# Minibinder mutations against a Colletotrichum hypersensitive response-inducing protein

The target was the hypersensitive response-inducing protein from Colletotrichum.

Target sequence: MKFISVLLTLGGIASAAAEPTKYQLVNFYAGSGPKSSFTTYSFDIGFIADDGTVTKPARCSHLSSSNWHDGYIVSTPPTPCTVDDAYYGFLFRRVQTPEPGYLLNLTDADGGVGSTFYPQSLVYRVQNNANPNDPDPFPNYALSDPEAREVERD

Starting minibinder: MSESFLKTKEGQKQFIKLLKIALEDDISDYKIFVKESAEILKESIEKLDEENAKEILSLQEKLEEKAKKQ

Co-folded model of the target and the binder:
Amino acid sequence: MKFISVLLTLGGIASAAAEPTKYQLVNFYAGSGPKSSFTTYSFDIGFIADDGTVTKPARCSHLSSSNWHDGYIVSTPPTPCTVDDAYYGFLFRRVQTPEPGYLLNLTDADGGVGSTFYPQSLVYRVQNNANPNDPDPFPNYALSDPEAREVERD
Amino acid sequence: MSESFLKTKEGQKQFIKLLKIALEDDISDYKIFVKESAEILKESIEKLDEENAKEILSLQEKLEEKAKKQ
């Protein structure tokens, strides 16, 4: 009797486990290094519970090419976090409201969505020339936020 | 460009959600965004689920119209 009850309880508990309510993002980077004509995007993502437990961890990355002229980081298309596994996905784009900066939207294959904002103040200029006497007609830019963020999952 | 996002029905649904978000927001570099999204679709469109394909093409068309007005 107790064994049957324990088995049913374990099955029921697993079946009734709460849906994740928050993403965790760590070590966000978007930008171009010296002399690069590519933009790279990377961050760590997972589901974080109230007790700090992280499940379904993944690394998101993307590589795109673009010309850089205006001191901004180019938006991405809808992008899977990895080329061979699309459990998580993201959209990174420049916005002017509520203030200048970048919106990162997150999705997952179980229907969740999230949104977080990176202000323009996180962007820094990357010098492209090694010789200070040469002009730098196409400076590169990068945004990084090493701190962890919790993002509401709706 | 041959991202695997569109290989599965679930990935296609995520792509749809992100296109809807992009359509409703004021993206500063809309023309670049729309061009890259169109290139992804060009390589995958014949492999998509029928219902998802109709929705993606409708959303992409609206995005292309919005980009022309920028």

However plausible they look, all the structures and binding effects here were computed, not measured.

## Helices 1 and 2 against the target's Pro78 and Thr107

The first design, p.Gln14Arg, was a poorer predicted binder than the starting sequence, which served as the reference. In binder helix 2, Gln14 had hydrogen-bonded to the target's Thr107 and to the backbone of Ala86 and Asp108. Arginine kept the Ala86 and Thr107 bonds and reached Tyr87 and Ala109, but lost the Asp108 bond and the packing against Thr107. The longer, charged side chain probably fitted less snugly.

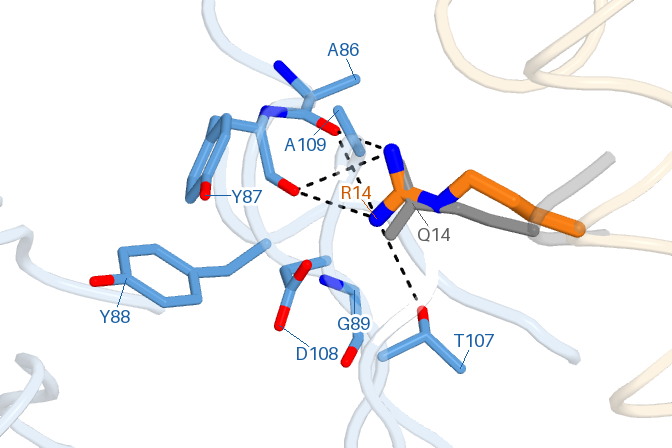
Mutation p.Gln14Arg near target Ala86, Tyr87, Thr107 and Asp108, with the old side chain in gray, the new one in orange and target residues in blue. These views use one predicted model apiece and draw its polar contacts as dashes; some don't hold up in repeat predictions, and the text doesn't count them.

With p.Phe5Ile in helix 1, computed binding went down sharply, and no reliable pose emerged. Phe5 had lain across the target's Pro78, Thr79, Pro80, Ala86 and Gly89. Flat aromatic rings pair well with prolines, and a shorter, branched isoleucine presumably could not cover the same surface.

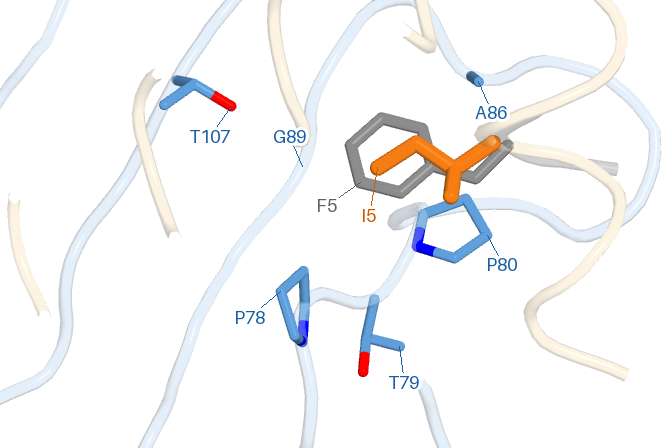
Mutation p.Phe5Ile with target Pro78, Thr79, Pro80, Ala86 and Gly89.

The pair p.Leu18Arg + p.Asp26Asn was predicted to be strongly deleterious. Binder Leu18, in helix 2, had nestled among the target's Pro78, Phe90, Leu91 and Thr107, while Asp26, in the following loop, only grazed Arg94 and Val95. The variant could not be placed with confidence. A charge in that largely nonpolar patch was the likelier culprit, though neither mutation was tested alone.

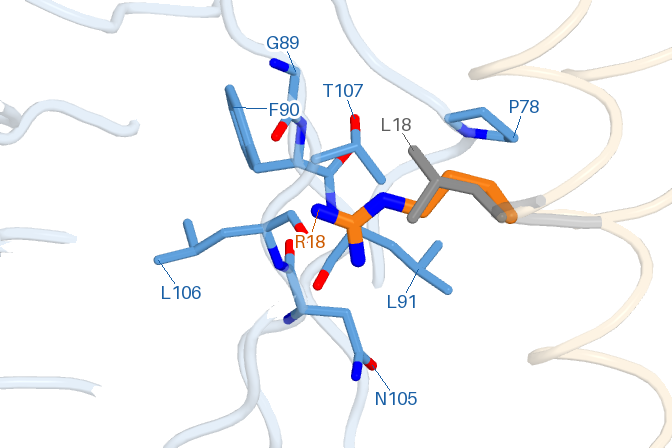
Mutation p.Leu18Arg, laid onto the reference pose, with target Pro78, Phe90, Leu91 and Thr107.

Back at position 14, p.Gln14Phe was expected to hurt badly and gave no dependable complex. A phenyl ring cannot make glutamine's hydrogen bonds to the target's Thr107 and nearby backbone. Together with the arginine result, this suggested a site sensitive to both size and polarity.

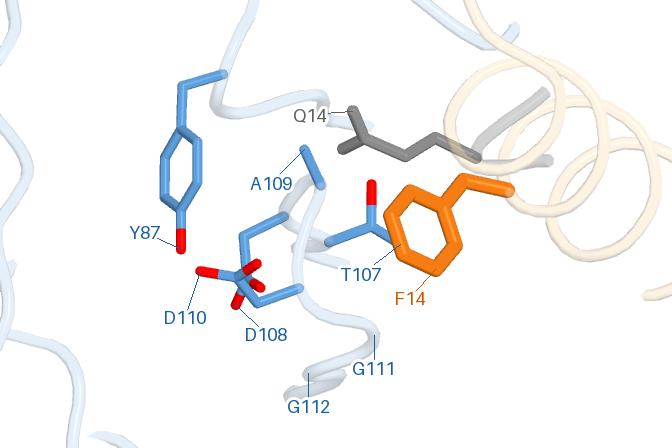
Mutation p.Gln14Phe beside target Tyr87, Thr107, Asp108 and Ala109.

Next door in helix 2, p.Phe15Asp made a far poorer predicted binder, with an uncertain pose. Phe15 had rested against the target's Pro78. Aspartate offers little nonpolar surface and is costly to shield from water, so it may have spoiled the cover over that proline or unsettled the binder's own packing.

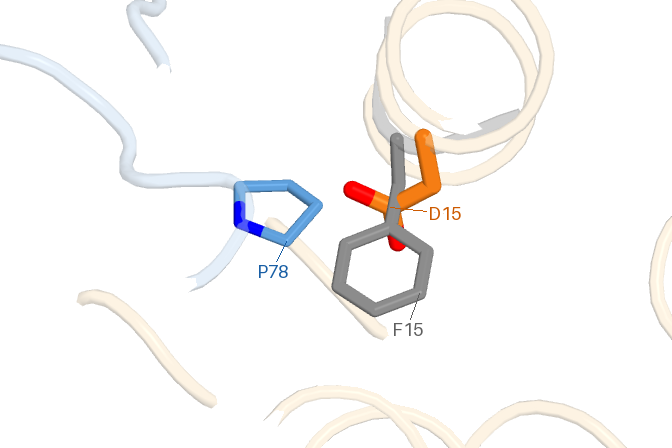
Mutation p.Phe15Asp next to target Pro78.

Computed binding fell steeply with p.Gln14Asp + p.Glu36Gln. Binder Asp14 made none of glutamine's hydrogen bonds and only brushed the site, while Gln36 in helix 3 met the target's Pro77 just as glutamate had. Binder Leu18 also lost contact with target Leu91, and Phe33 with Thr76. Aspartate's shorter reach and its negative charge near target Asp108 could explain the drop, but the two mutations were not separated.

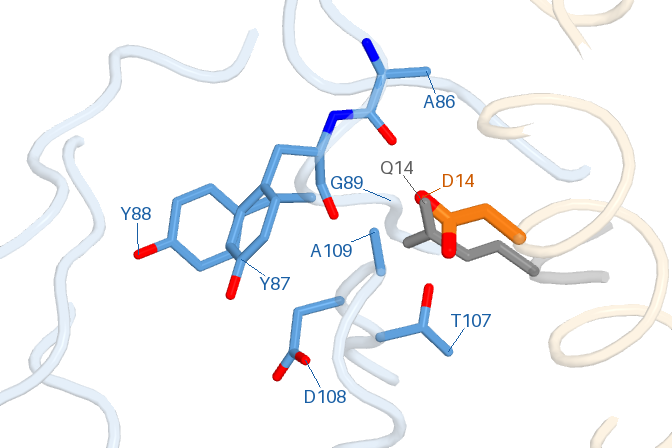
Mutation p.Gln14Asp with target Ala86, Tyr87, Thr107 and Asp108.

## The rim near the target's Pro80 and Ala109

In helix 1, p.Glu3Ala was predicted to be neutral and was not carried forward. Glu3 had only skimmed the target's Pro80, and alanine made no lasting contact, so there was apparently little to lose. Binder Gln14 gave up its bond to the target's Ala86 backbone without evident cost.

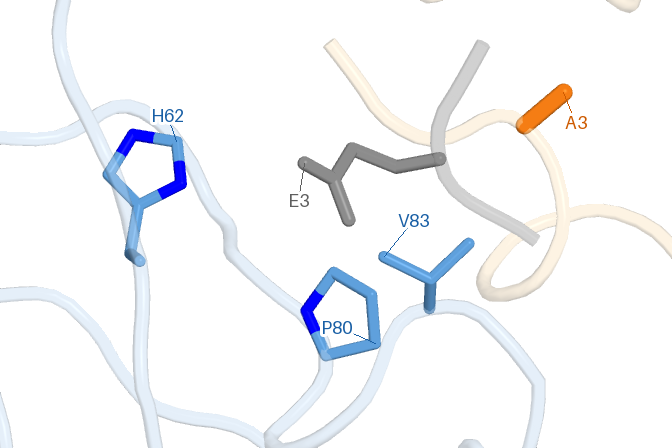
Mutation p.Glu3Ala near target His62, Pro80 and Val83.

Computed binding stayed about level with p.Glu10Met in helix 2, leaving the reference unchanged. Methionine settled against the target's Ala109, which glutamate had hardly reached, while binder Gln14 lost its bonds to the backbone of Ala86 and Asp108. Either the gain and losses offset each other, or none mattered much.

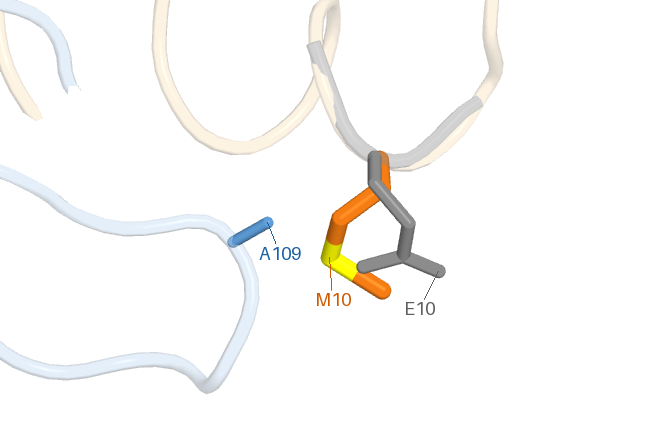
Mutation p.Glu10Met beside target Ala109.

## Helices 2 and 3 along the target's strands and the Ser75 loop

The combination p.Leu18Val + p.Asp26Phe was predicted to be highly deleterious, and no trustworthy pose was found. Valine is nonpolar but shorter than leucine, so it may have left a gap against the target's Pro78, Phe90 and Leu91. The ring replacing the binder's peripheral Asp26 could also have been responsible, since both designs that altered Leu18 altered Asp26 too.

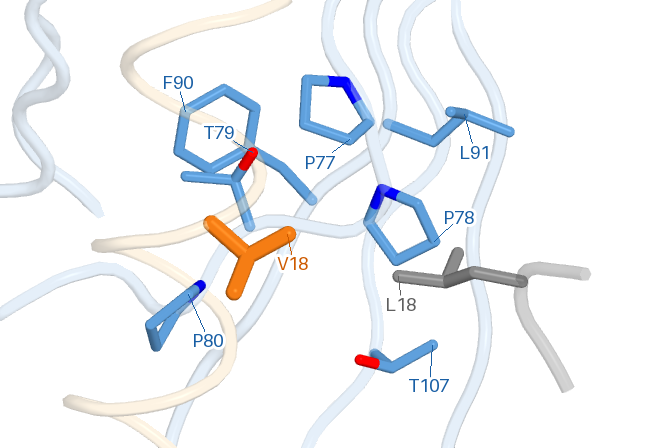
Mutation p.Leu18Val, laid onto the reference pose, with target Pro78, Phe90, Leu91 and Thr107.

In helix 3, p.Phe33Ile was expected to help and became the new reference. Phe33 had touched the target's Thr76, Pro77, Pro78 and Leu91, whereas isoleucine merely leaned on Ser75. Binder Leu18 gained contact with target Asn105, and Gln14 lost its bonds to the Ala86 and Asp108 backbone. These contacts did not readily explain the gain; perhaps the smaller side chain let the helices seat more comfortably.

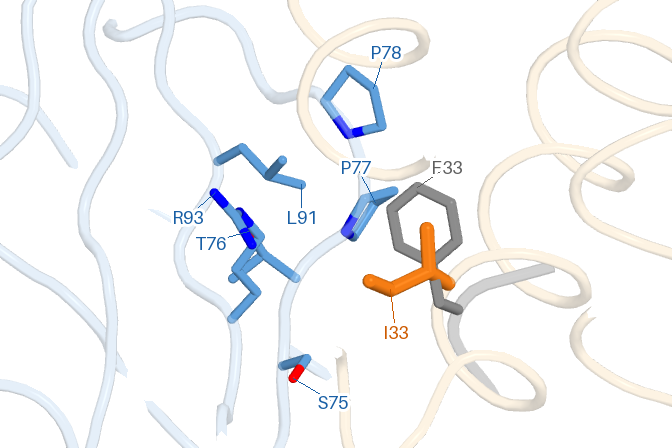
Mutation p.Phe33Ile with target Ser75, Thr76, Pro77, Pro78 and Leu91.

At the end of helix 2, p.Asp25Ala lowered computed binding. Asp25 had lain against the target's Arg93 and formed a salt bridge with it, but alanine scarcely reached the arginine. A new hydrogen bond from binder Asp26 to target Thr97 apparently did not make up for losing the charge pair.

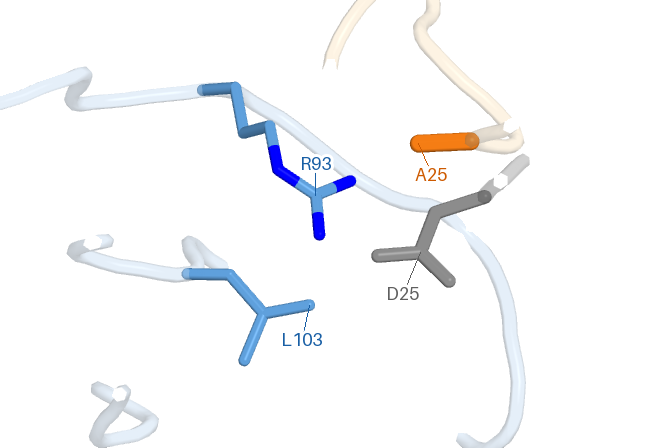
Mutation p.Asp25Ala near target Arg93 and Leu103.

The helix 3 mutation p.Ile32Asp gave a better predicted binder and joined Ile33 in the reference. Isoleucine had simply rested on the target's Trp68. Aspartate hydrogen-bonded to that tryptophan and to the Ser75 backbone, and also touched Val74. Elsewhere, binder Lys17 reached target Val113 and Ile27 reached Val95, while Ile21 left Asn105. The site seemed to suit a short hydrogen-bond acceptor better than a purely nonpolar group.

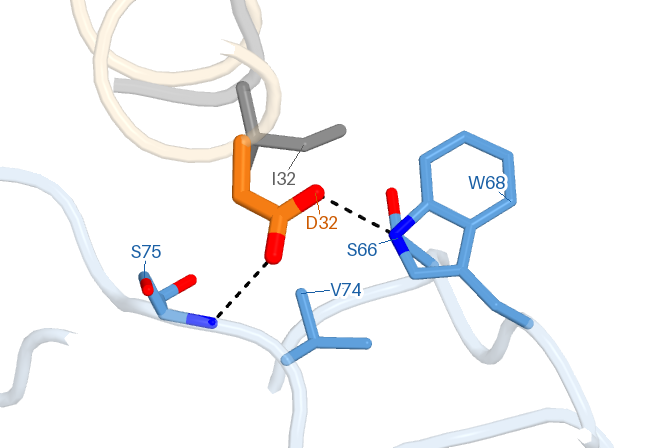
Mutation p.Ile32Asp with target Ser66, Trp68, Val74 and Ser75.

## The binder loop and its flanking helices near the target's Arg93 and Arg94

Combining a loop mutation with a reversion, p.Ser28Asp + p.Ile33Phe was predicted to be deleterious. Binder Ser28 had hydrogen-bonded to the target's Arg93. Aspartate instead made a salt bridge and a backbone hydrogen bond with Arg94, and bonded to Gln96. Phe33 regained its old contacts from target Thr76 to Pro78 and with Leu91, while the binder's Lys17 and Ile27 lost Val113 and Val95. The richer contacts at both mutated positions did not account for the result.

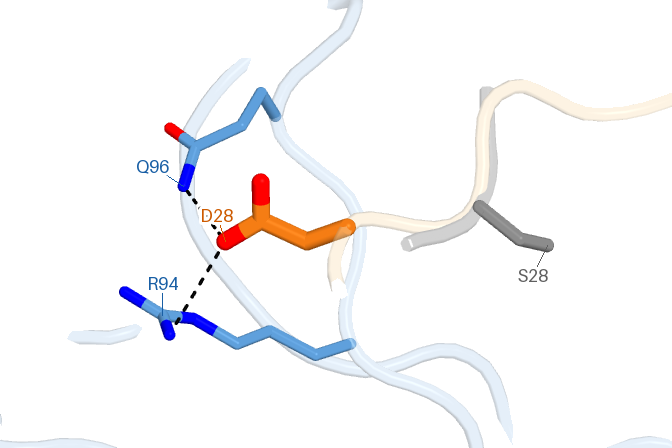
Mutation p.Ser28Asp, with the old binder laid onto the new pose, beside target Arg94 and Gln96.

On its own, p.Ser28Asp was also expected to hurt, so the reversion was not needed for a loss. Asp28 again engaged the target's Arg94 and Gln96. However, binder Asp29 lost its backbone hydrogen bond and packing with Arg94, and Ile27 left Val95. The loop may just have traded one set of interactions for another, and the reference kept serine.

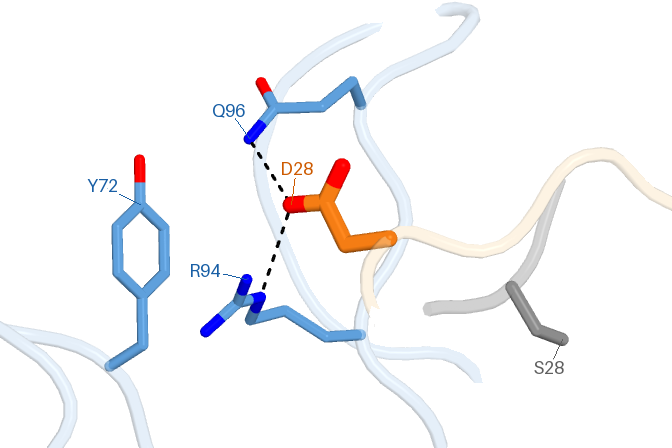
Mutation p.Ser28Asp alone, with the old binder laid onto the new pose, near target Tyr72, Arg94 and Gln96.

With p.Ala22Gln in helix 2, computed binding dropped a long way. Alanine had made only glancing contact with the target's Leu91 and Arg93, whereas glutamine pressed against Leu91. Binder Ile21 and Asp32 picked up contacts, but Ser28 lost its bond to target Arg93, Gln14 its bond to Ala86, and Lys17 its contact with Val113. A larger, polar residue probably crowded this spot and shifted the helix.

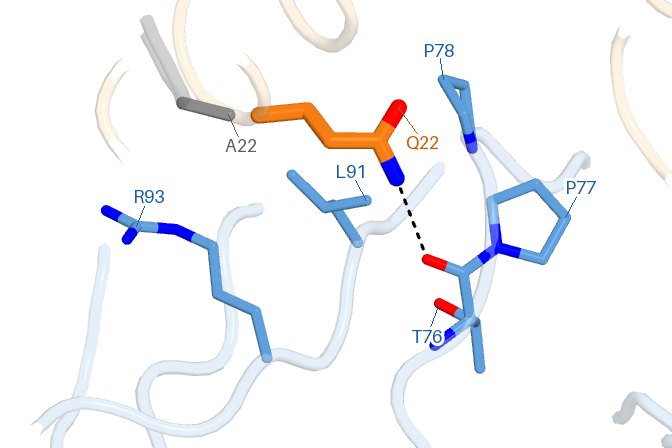
Mutation p.Ala22Gln with target Pro78, Leu91 and Arg93.

The design p.Ser28Asp + p.Ser37Leu was predicted to be beneficial, and both mutations entered the reference. Asp28 made the same contacts with the target's Arg94 and Gln96 as before. In helix 3, Ser37 had grazed target Pro77, and leucine had no persistent target contact. Binder Ser2 gained a bond to the target's Pro78 backbone, while Asp25 lost its salt bridge to Arg93.

Since Asp28 alone had lowered computed binding against the same reference, Leu37 made the difference in this background. It may have acted indirectly, as leucine favors helices more than serine does and could improve packing within the binder. It was never tested alone.

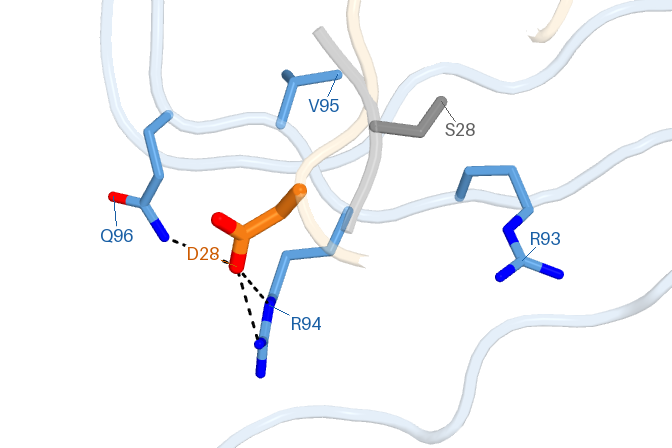
Mutation p.Ser28Asp, from the design that also carried p.Ser37Leu, with target Arg93, Arg94, Val95 and Gln96.

## The N terminus and helix 2 near the target's His62 and Gly111

The pair p.Met1Gln + p.Lys17Tyr was a poorer predicted binder than the reference. Binder Met1 had rested on the target's His62, and glutamine found no stable partner. Tyr17 lay against target Val113 but gave up lysine's hydrogen bond to the Gly111 backbone. Binder Gln14 also lost contact with target Ala109, and Asp29 its backbone bond to Arg93. Either mutation could have caused the decline.

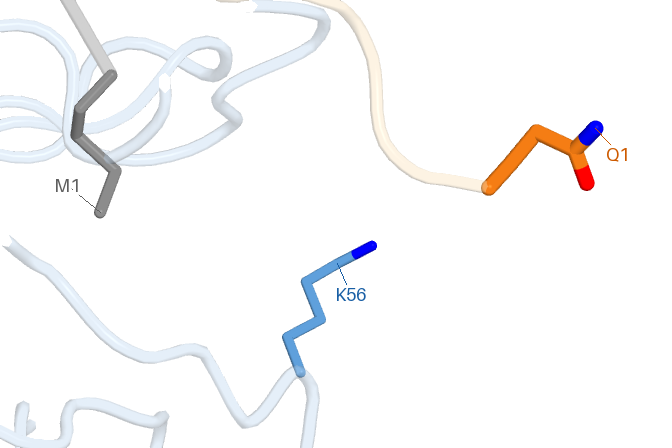
Mutation p.Met1Gln, with the old binder laid onto the new pose, near target Lys56.

## The interface as a whole

The best design carried p.Ser28Asp + p.Ile32Asp + p.Phe33Ile + p.Ser37Leu. It was a far better predicted binder than the start, with a confidently modelled interface.

Final sequence: MSESFLKTKEGQKQFIKLLKIALEDDIDDYKDIVKELAEILKESIEKLDEENAKEILSLQEKLEEKAKKQ

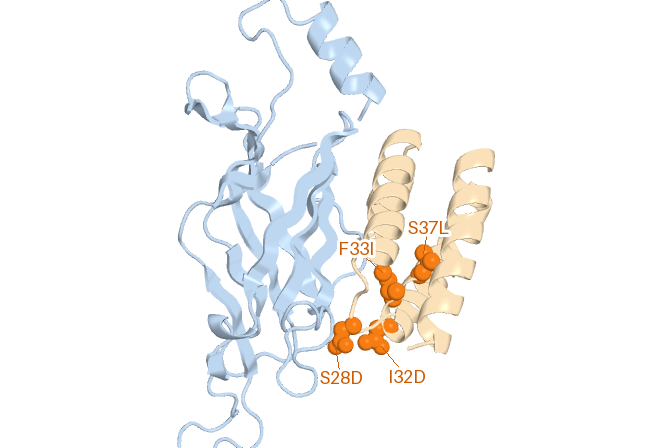
The whole final complex, with the target in pale blue, the binder in pale orange and the side chains that differ from the start as orange spheres.

The predictions favored nonpolar cover over the target's Pro78, Pro80, Phe90 and Leu91, supplied by aromatic rings at binder positions 5 and 15 and by leucines at 18 and 19. The evidence for Leu18 came only from paired mutations, and Leu19 was never varied. Near target Thr107, position 14 did best with glutamine's neutral amide, although its individual backbone bonds came and went.

Around the target's Arg93 and Arg94, the models favored acidic residues, with conditions. Binder Asp25 was preferred to alanine, although Asp29 and Glu36 held the Arg93 salt bridges in the final model. Asp28 was favored only alongside Leu37. Aspartate also outdid isoleucine at 32, though its bonds to target Trp68 and Ser75 were not a feature of the final interface.

The predictions argued against isoleucine at 5, a negative charge at 15, arginine or phenylalanine at 14, and glutamine in place of the small Ala22. They preferred isoleucine to phenylalanine at 33 and were indifferent to the mutations tried at 3 and 10. Extra contacts alone were a poor guide to computed binding, because what a mutation displaced often seemed to matter as much as what it added.